The target is a NIL domain-containing protein from Cyanophyceae.

Target sequence: MPNVTQTETKIEIEFPCLPLAVYREIAAHLCQVKGVHVELVTQTSPEFDYHQSQIKSLYISWQPDSDSQRIQQILGYYQNRYHNS

Starting minibinder sequence: SLYSKDEVEKALYKAGNMIDKMLAASKDKALKKRYEIALQGIYGFLALYKMSDELMTAEEIVDEIMKRISKKVDDKKFIEEVKKLAEKALNQ

Predicted starting complex, target first:
Amino acid sequence: MPNVTQTETKIEIEFPCLPLAVYREIAAHLCQVKGVHVELVTQTSPEFDYHQSQIKSLYISWQPDSDSQRIQQILGYYQNRYHNS
Amino acid sequence: SLYSKDEVEKALYKAGNMIDKMLAASKDKALKKRYEIALQGIYGFLALYKMSDELMTAEEIVDEIMKRISKKVDDKKFIEEVKKLAEKALNQ
């Protein structure tokens, strides 16, 4: 039988200087698209005494049948709203 | 009473920040997962609400958020805790 090796697509996207709440909103918005999974990647501090969870990036994955155009529309919405510069 | 979309956003960010503090303080992996589901419910609602033309009452907002969370969480005590946090944030 044919072995169709369909694997999820994975990307990592950084947004500059956003509060945790905004990263969580973006993640939740993306997760509403069927087959999408989002993980918030924390930035590891080299000092334990000052270690604070800061979001470095969004690690986004989706299935081959996910609506990739909608995913890009959602990402574009937040890039436009929060200006990646 | 009806709040503007901006007022709802600020209130729900406040509720979400409180849940994030409880998540960070939790040592129970199952409880951490429940808090993550609650955060997804709150912020998933907020993202769609901000894009809609509808205004909703605080009660309607809380009910819709809790519907989303209840689909994935079976712990009645946890659900009531999250509901109270959302109600408190929206009554400020």
């Amino acid at each position: 039988m044919p072995n169709v090796t369909q694997t999820e697509t994975k990307i990592e996207i950084e947004f500059p200087c956003l509060p945790l709440a905004v990263y969580r909103e973006i993640a939740a918005h993306l997760c509403q698209v069927k087959g999408v999974h989002v993980e918030l990647v924390t930035q590891t501090s080299p000092e334990f005494d000052y270690h604070q969870s800061q979001i470095k990036s969004l690690y986004i994955s989706w299935q081959p049948d996910s609506d990739s155009q909608r995913i890009q529309q959602i990402l574009g919405y937040y890039q436009n709203r929060y200006h990646n510069s | 009473s009806l709040y503007s979309k901006d007022e709802v956003e600020k209130a729900l960010y406040k509720a979400g920040n409180m849940i994030d503090k409880m998540l960070a303080a939790s040592k129970d992996k199952a409880l951490k997962k429940r808090y993550e589901i609650a955060l997804q419910g709150i912020y998933g609602f907020l993202a769609l609400y901000k894009m809609s033309d509808e205004l909703m009452t605080a009660e309607e907002i809380v009910d819709e958020i809790m519907k989303r969370i209840s689909k994935k969480v079976d712990d009645k005590k946890f659900i009531e805790e999250v509901k109270k946090l959302a109600e408190k944030a929206l009554n400020q």

All structures and effects described here are computational predictions, and none has been checked by experiment.

The first mutant changes binder Tyr43 to Lys and Arg68 to Gln. Predicted affinity decreases sharply relative to the starting design, which serves as the initial baseline. Tyr43, on helix 2, lies against target Ala21, Arg24 and Glu25, whereas Arg68, on helix 3, only grazes target Gln32. The mutant cannot be placed reliably on the target. Loss of the broad aromatic surface is the likelier cause, although the two mutations are not separated.

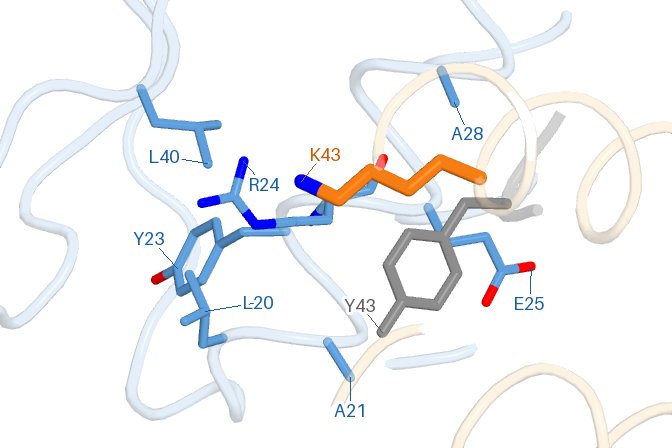
Binder Tyr43 to Lys, overlaid on the baseline pose near target Ala21, Arg24 and Glu25, with the old side chain gray, the new one orange and target residues blue. Throughout, dashed lines are the polar contacts of just the one model drawn; the text goes by what most predictions agree on, which may be fewer bonds.

Changing Leu48 to Asp and Lys50 to Ile, both on binder helix 2, is predicted to diminish binding. Asp48 hydrogen bonds to target Gln32, against which the leucine packs in the baseline. Ile50 rests on target Tyr77 but cannot replace the lysine's salt bridge to target Glu25. That lost charge pair may outweigh the new contacts.

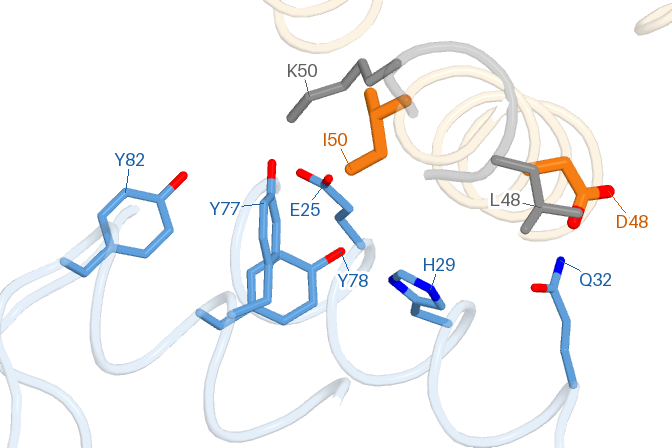
Binder Leu48 to Asp and Lys50 to Ile, with target Glu25, His29, Gln32 and Tyr77.

With binder Gln40 to Met and Glu87 to Lys, predicted affinity increases. On helix 2, Gln40 scarcely reaches target Ala28 and Cys31, while methionine packs against both, a suitable pairing of a flexible hydrophobic chain with small nonpolar residues. Position 87, on helix 4, has no persistent target contact in either form, so Met40 is the more plausible contributor. Both mutations enter the baseline.

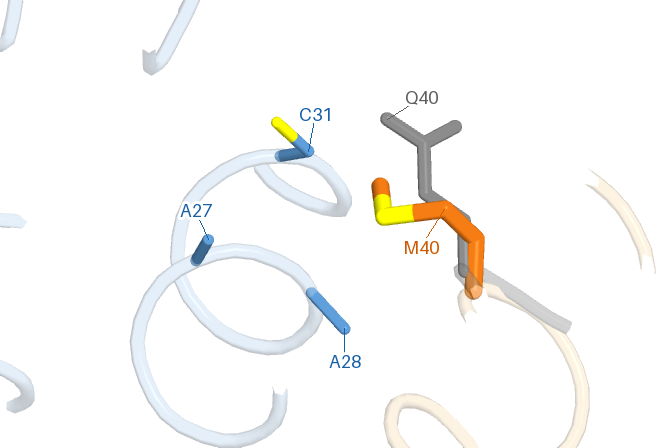
Binder Gln40 to Met, with target Ala27, Ala28 and Cys31.

The next mutant combines Gly44 to Phe with Ala47 to Glu on binder helix 2, and is predicted to diminish binding greatly. In the baseline, the Gly44 backbone hydrogen bonds to target Gln32 and Ala47 sits against target His29. No dependable bound arrangement emerges for the mutant. The helices probably approach too closely here to accommodate both larger side chains.

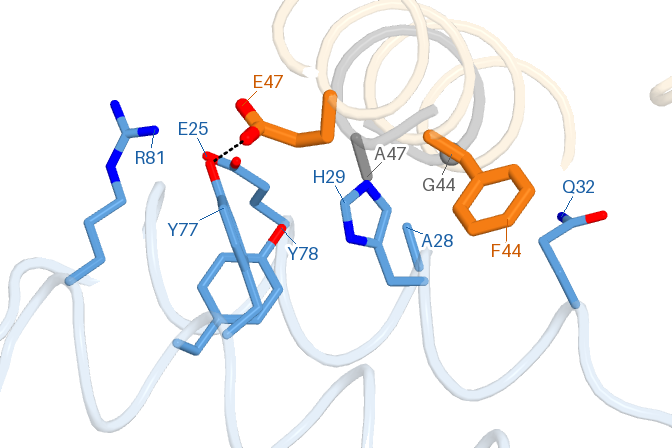
Binder Gly44 to Phe and Ala47 to Glu, with target Glu25, Ala28, His29 and Gln32.

Binder Glu9 to His, Ala47 to Tyr and Leu48 to Thr together give a large decrease in predicted affinity. On helix 1, His9 replaces an unfavorable like-charge approach to target Glu25 with a hydrogen bond, and Tyr47 reaches target Tyr77 as well as His29. However, Thr48 hardly meets target Gln32, binder Lys50 loses its salt bridge to target Glu25, and binder Met51 leaves target His29. The bulky tyrosine may gain its contact by displacing useful neighbors.

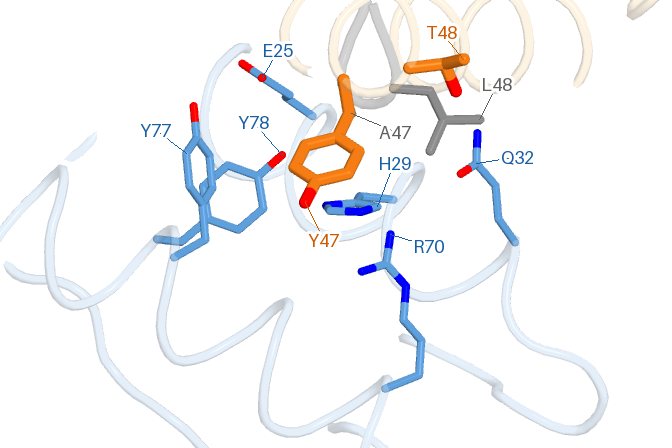
Binder Ala47 to Tyr and Leu48 to Thr, with target Glu25, His29, Gln32 and Tyr77.

On its own, binder Leu48 to Gln leaves predicted affinity essentially unchanged. Glutamine preserves the packing against target Gln32 and adds a hydrogen bond to it, while binder Leu46 comes to rest on target Glu25. These additions bring no evident benefit, perhaps because the new hydrogen bond merely replaces bonds to water. The baseline keeps Leu48.

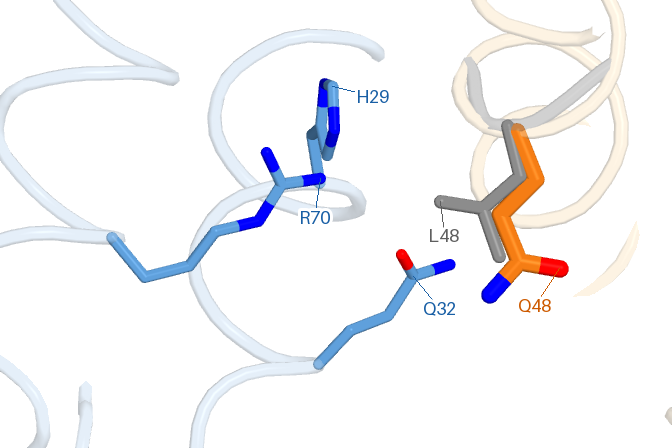
Binder Leu48 to Gln, with target His29, Gln32 and Arg70.

A mutant carrying binder Asn17 to His, Asp20 to Glu and Leu48 to Ala is predicted to diminish binding substantially. On helix 1, His17 gives up a marginal contact with target Ala21. Glu20 retains contact with target Leu20 and the salt bridge to target Arg24, but no longer packs against that arginine. Ala48 falls short of target Gln32, and binder Met51 loses target Tyr77. Several packing losses may add up, and no single mutation can be blamed.

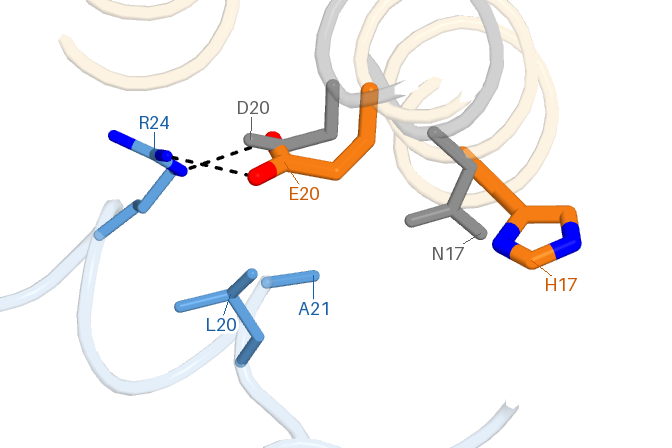
Binder Asn17 to His and Asp20 to Glu, with target Leu20, Ala21 and Arg24.

When binder Met40 to Ile is paired with Arg68 to Gln, predicted affinity decreases. Isoleucine only brushes target Ala28 and misses Cys31, and Gln68 loses the arginine's faint contact with target Gln32. Being shorter and branched near the backbone, isoleucine probably cannot cover the patch that methionine spans.

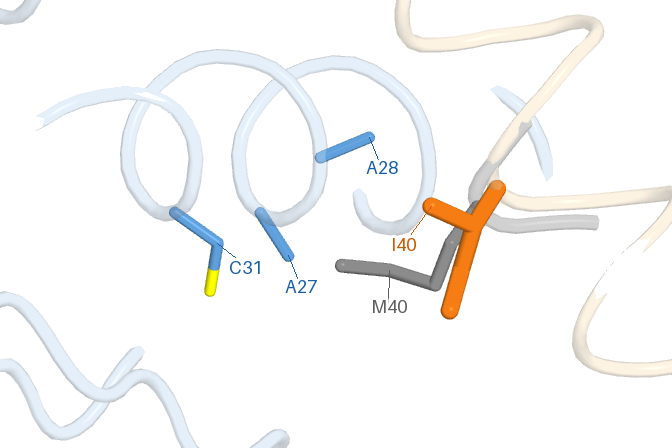
Binder Met40 to Ile, with target Ala27, Ala28 and Cys31.

The single binder mutation Leu48 to Ile has no appreciable effect on predicted affinity. Both isomers pack against target Gln32, suggesting that this contact is insensitive to where the side chain branches. The mutation is not carried forward.

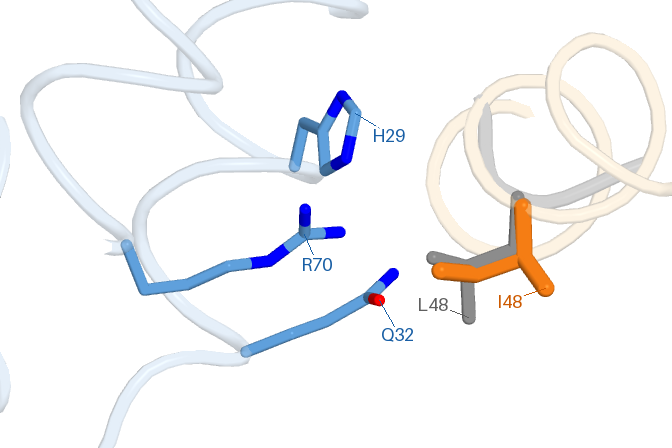
Binder Leu48 to Ile, with target His29, Gln32 and Arg70.

Mutating Met51 to Tyr on binder helix 2 is predicted to diminish binding. Either residue lies against target His29 and Tyr77, so the contacts do not explain the difference. A flexible chain may simply fit these two rings better than a rigid third ring does.

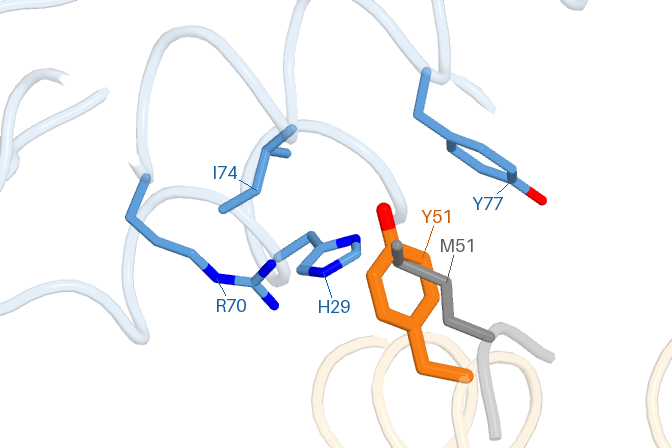
Binder Met51 to Tyr, with target His29, Arg70, Ile74 and Tyr77.

For binder Met40 to Leu with Ser70 to Ala, predicted affinity decreases. Leucine maintains packing against target Ala28 but not Cys31, while binder position 70, on helix 3, has no lasting target contact before or after. As with isoleucine, the result suggests that hydrophobicity at position 40 is insufficient without methionine's reach.

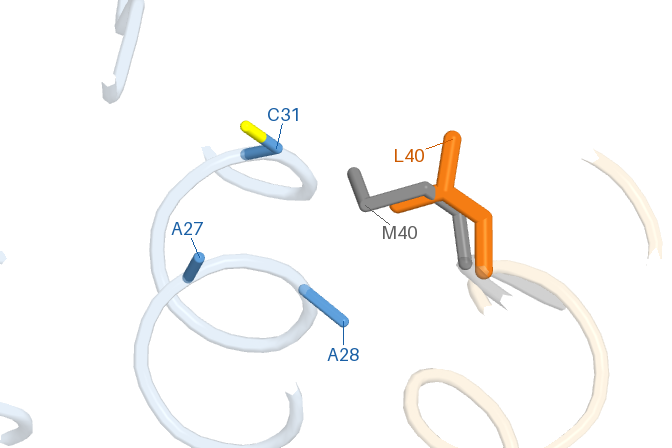
Binder Met40 to Leu, with target Ala27, Ala28 and Cys31.

Binder Ala47 to Gly, made alone, is predicted to boost binding. The alanine's packing against target His29 disappears, and glycine only skims target Glu25, His29 and Tyr78. Its neighbors gain, however: binder Leu46 now packs against target Glu25, binder Leu48 against target His29, and binder Lys50 against target Tyr77. Although glycine usually destabilizes a helix, removing the methyl group appears to let helix 2 settle closer to the target. This mutant becomes the baseline.

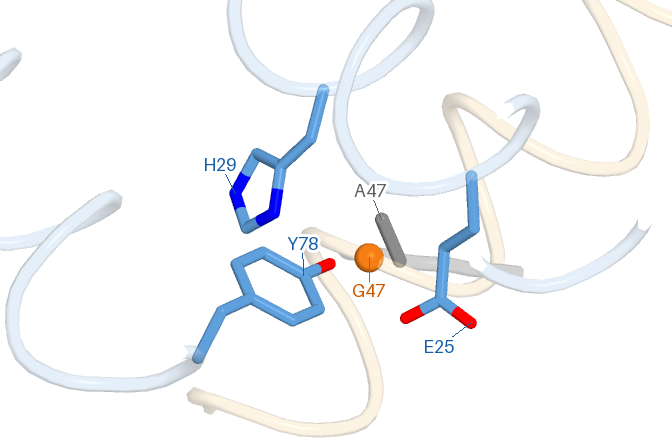
Binder Ala47 to Gly, with target Glu25, His29 and Tyr78.

With Leu39 to Trp and Gly44 to Gln on binder helix 2, predicted affinity decreases. Trp39 turns a glancing contact with target Arg24 into packing, and Gln44 lies against target Ala28 and Gln32 while keeping the backbone hydrogen bond. Yet binder Met40 loses target Cys31 and binder Leu48 loses target His29. The added bulk may prop the helix away from these partners.

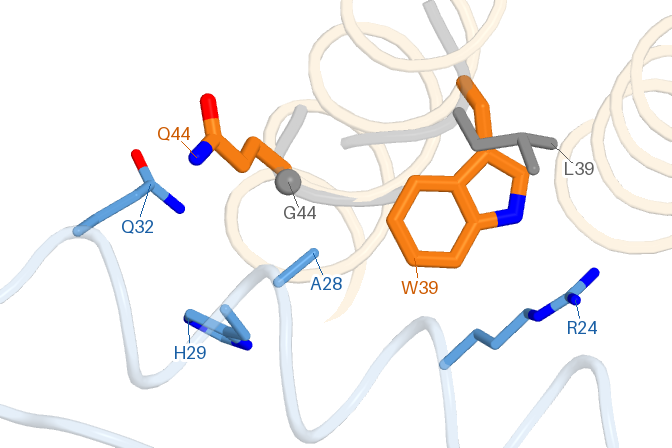
Binder Leu39 to Trp and Gly44 to Gln, with target Arg24, Ala28, His29 and Gln32.

Combining binder Met40 to Asp, Met51 to Glu and Ser70 to Gly leaves predicted affinity about level. Asp40 retains only a trace of contact with target Ala28 and none with Cys31. Glu51 loses target Gln73 and Ile74 but still packs against His29 and Tyr77, adding a hydrogen bond to His29 and a salt bridge to target Arg70. Binder position 70 stays off the interface. Polar gains at position 51 may offset the loss at position 40, and the baseline is unchanged.

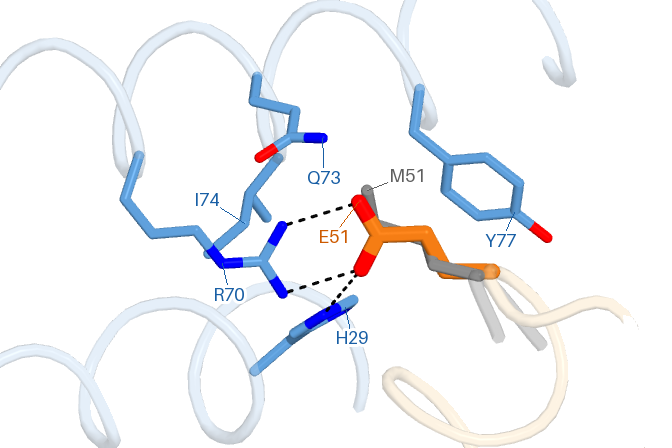
Binder Met51 to Glu, with target His29, Arg70, Gln73, Ile74 and Tyr77.

Binder Asp6 to Glu, Gly44 to Leu and Leu48 to Tyr are together predicted to diminish binding markedly. Leu44 packs against target Ala28 and Gln32 but lacks the backbone hydrogen bond, and Tyr48 loses target Gln32 and only grazes His29. Glu6, on helix 1, drops a faint contact with target Arg81. Elsewhere, binder Met40 leaves target Cys31 and binder Lys50 no longer packs against target Arg81, although binder Glu9 escapes the like charge of target Glu25. Crowding at position 44 is again a plausible contributor.

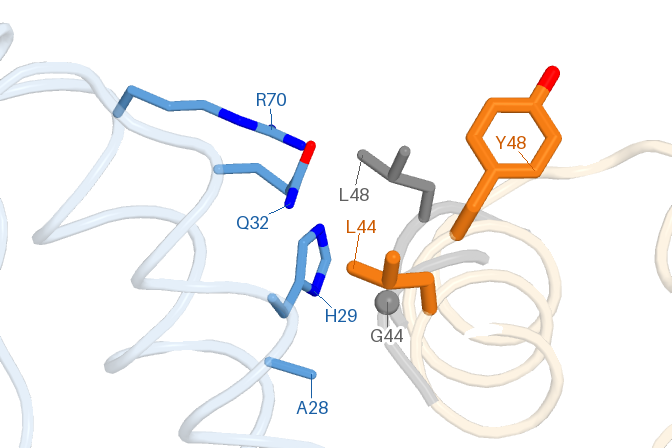
Binder Gly44 to Leu and Leu48 to Tyr, with target Ala28, His29, Gln32 and Arg70.

In a mutant with binder Asp6 to Glu, Gly41 to Lys and Leu48 to Glu, predicted affinity holds roughly steady. Glu48 exchanges packing against target His29 and Gln32 for a hydrogen bond to Gln32, while neither Glu6 nor Lys41, on helix 2, engages the target consistently. Binder Gly44 loses its backbone hydrogen bond and binder Lys50 its packing against target Arg81, but the repulsion between binder Glu9 and target Glu25 eases. Gains and losses seem to cancel, and the mutant is not adopted.

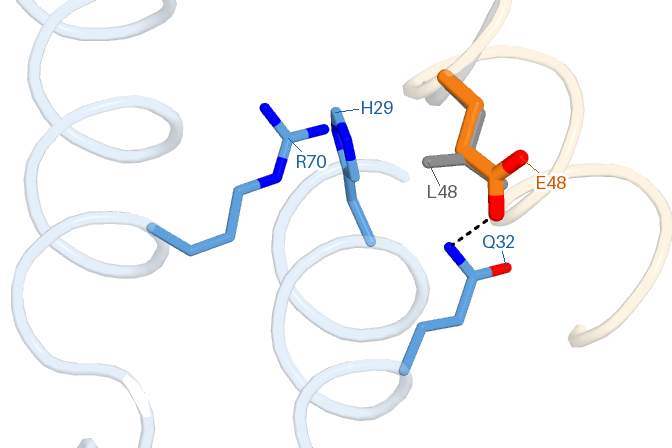
Binder Leu48 to Glu, with target His29, Gln32 and Arg70.

Changing binder Ala24 to Arg, Met40 to Glu and Gly47 to Ala produces a steep decrease in predicted affinity. The new arginine on helix 1 just reaches target Leu20, and Glu40 brushes target Ala28 without reaching Cys31. Ala47 regains target His29, but binder Leu46, Leu48 and Lys50 lose their packing against target Glu25, His29 and Arg81, respectively. Restoring the methyl group and removing methionine probably both contribute.

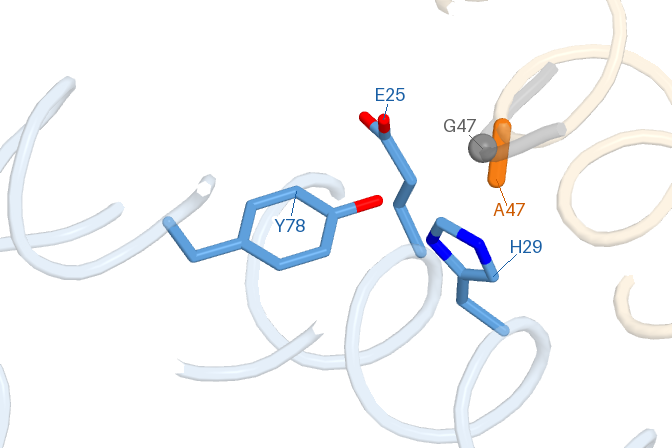
Binder Gly47 to Ala, with target Glu25, His29 and Tyr78.

The combination of binder Met18 to Ala, Leu48 to Glu and Val73 to Thr is predicted to boost binding. Glu48 gives up target Gln32 but stays against target His29, hydrogen bonds to it and forms a salt bridge with target Arg70. Binder positions 18, on helix 1, and 73, in a loop, make no sustained target contact before or after. The new charge pair is a plausible explanation, but the earlier Glu48 mutant shows neither this bridge nor a gain, so the accompanying mutations may matter. All three are retained.

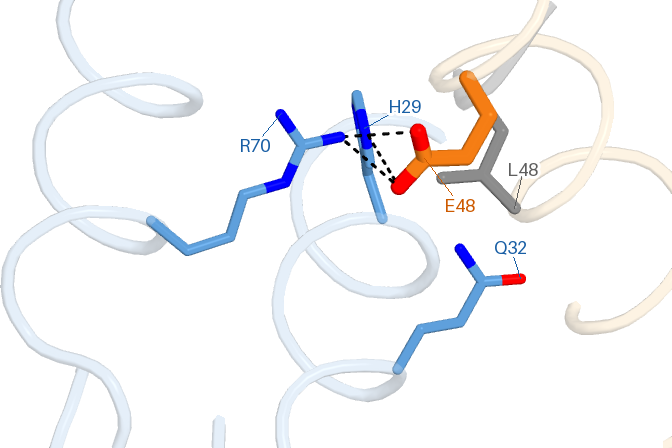
Binder Leu48 to Glu, shown beside target His29, Gln32 and Arg70.

This mutant is the best design overall, with a large increase in predicted affinity over the start. It carries Met18 to Ala, Gln40 to Met, Ala47 to Gly, Leu48 to Glu, Val73 to Thr and Glu87 to Lys.

Final minibinder sequence: SLYSKDEVEKALYKAGNAIDKMLAASKDKALKKRYEIALMGIYGFLGEYKMSDELMTAEEIVDEIMKRISKKTDDKKFIEEVKKLAKKALNQ

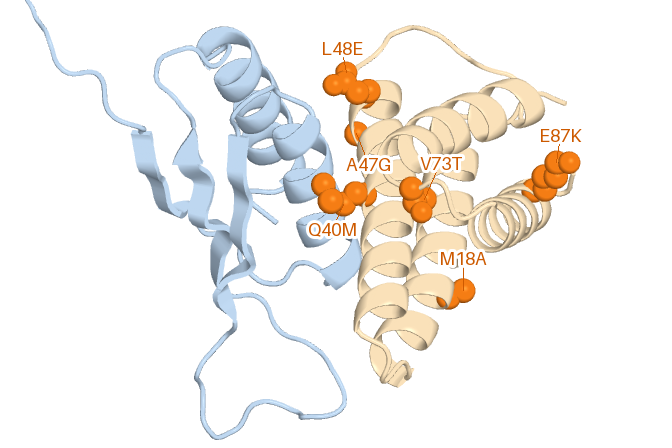
The final complex, with the target pale blue, the binder pale orange and side chains that differ from the start as orange spheres.

The predictions favor a binder whose helix 2 lies close against the target's helical surface, with glycine at positions 44 and 47. The benefit of Gly47 is shown by a single mutation, whereas larger residues at 44 fare poorly but always appear alongside other changes. Binder position 40 favors methionine, long and flexible enough to cover target Ala28 and Cys31. The predictions also support keeping the aromatic binder Tyr43 over target Ala21, Arg24 and Glu25, and the positive binder Lys50 paired with target Glu25, although neither is mutated alone. Helix 1 adds a salt bridge from Asp20 to target Arg24 and a hydrogen bond from Tyr13, which is never varied, to target Glu25.

Binder position 48 tolerates leucine, isoleucine or glutamine, and glutamate appears favored when it reaches target His29 and Arg70. Position 51 suits a flexible chain against target His29 and Tyr77, namely methionine or possibly glutamate. The predictions argue against tyrosine at 51, branched hydrophobic residues at 40, and bulk at 44 or 47, where a side chain's new contacts tend to come at the expense of its neighbors.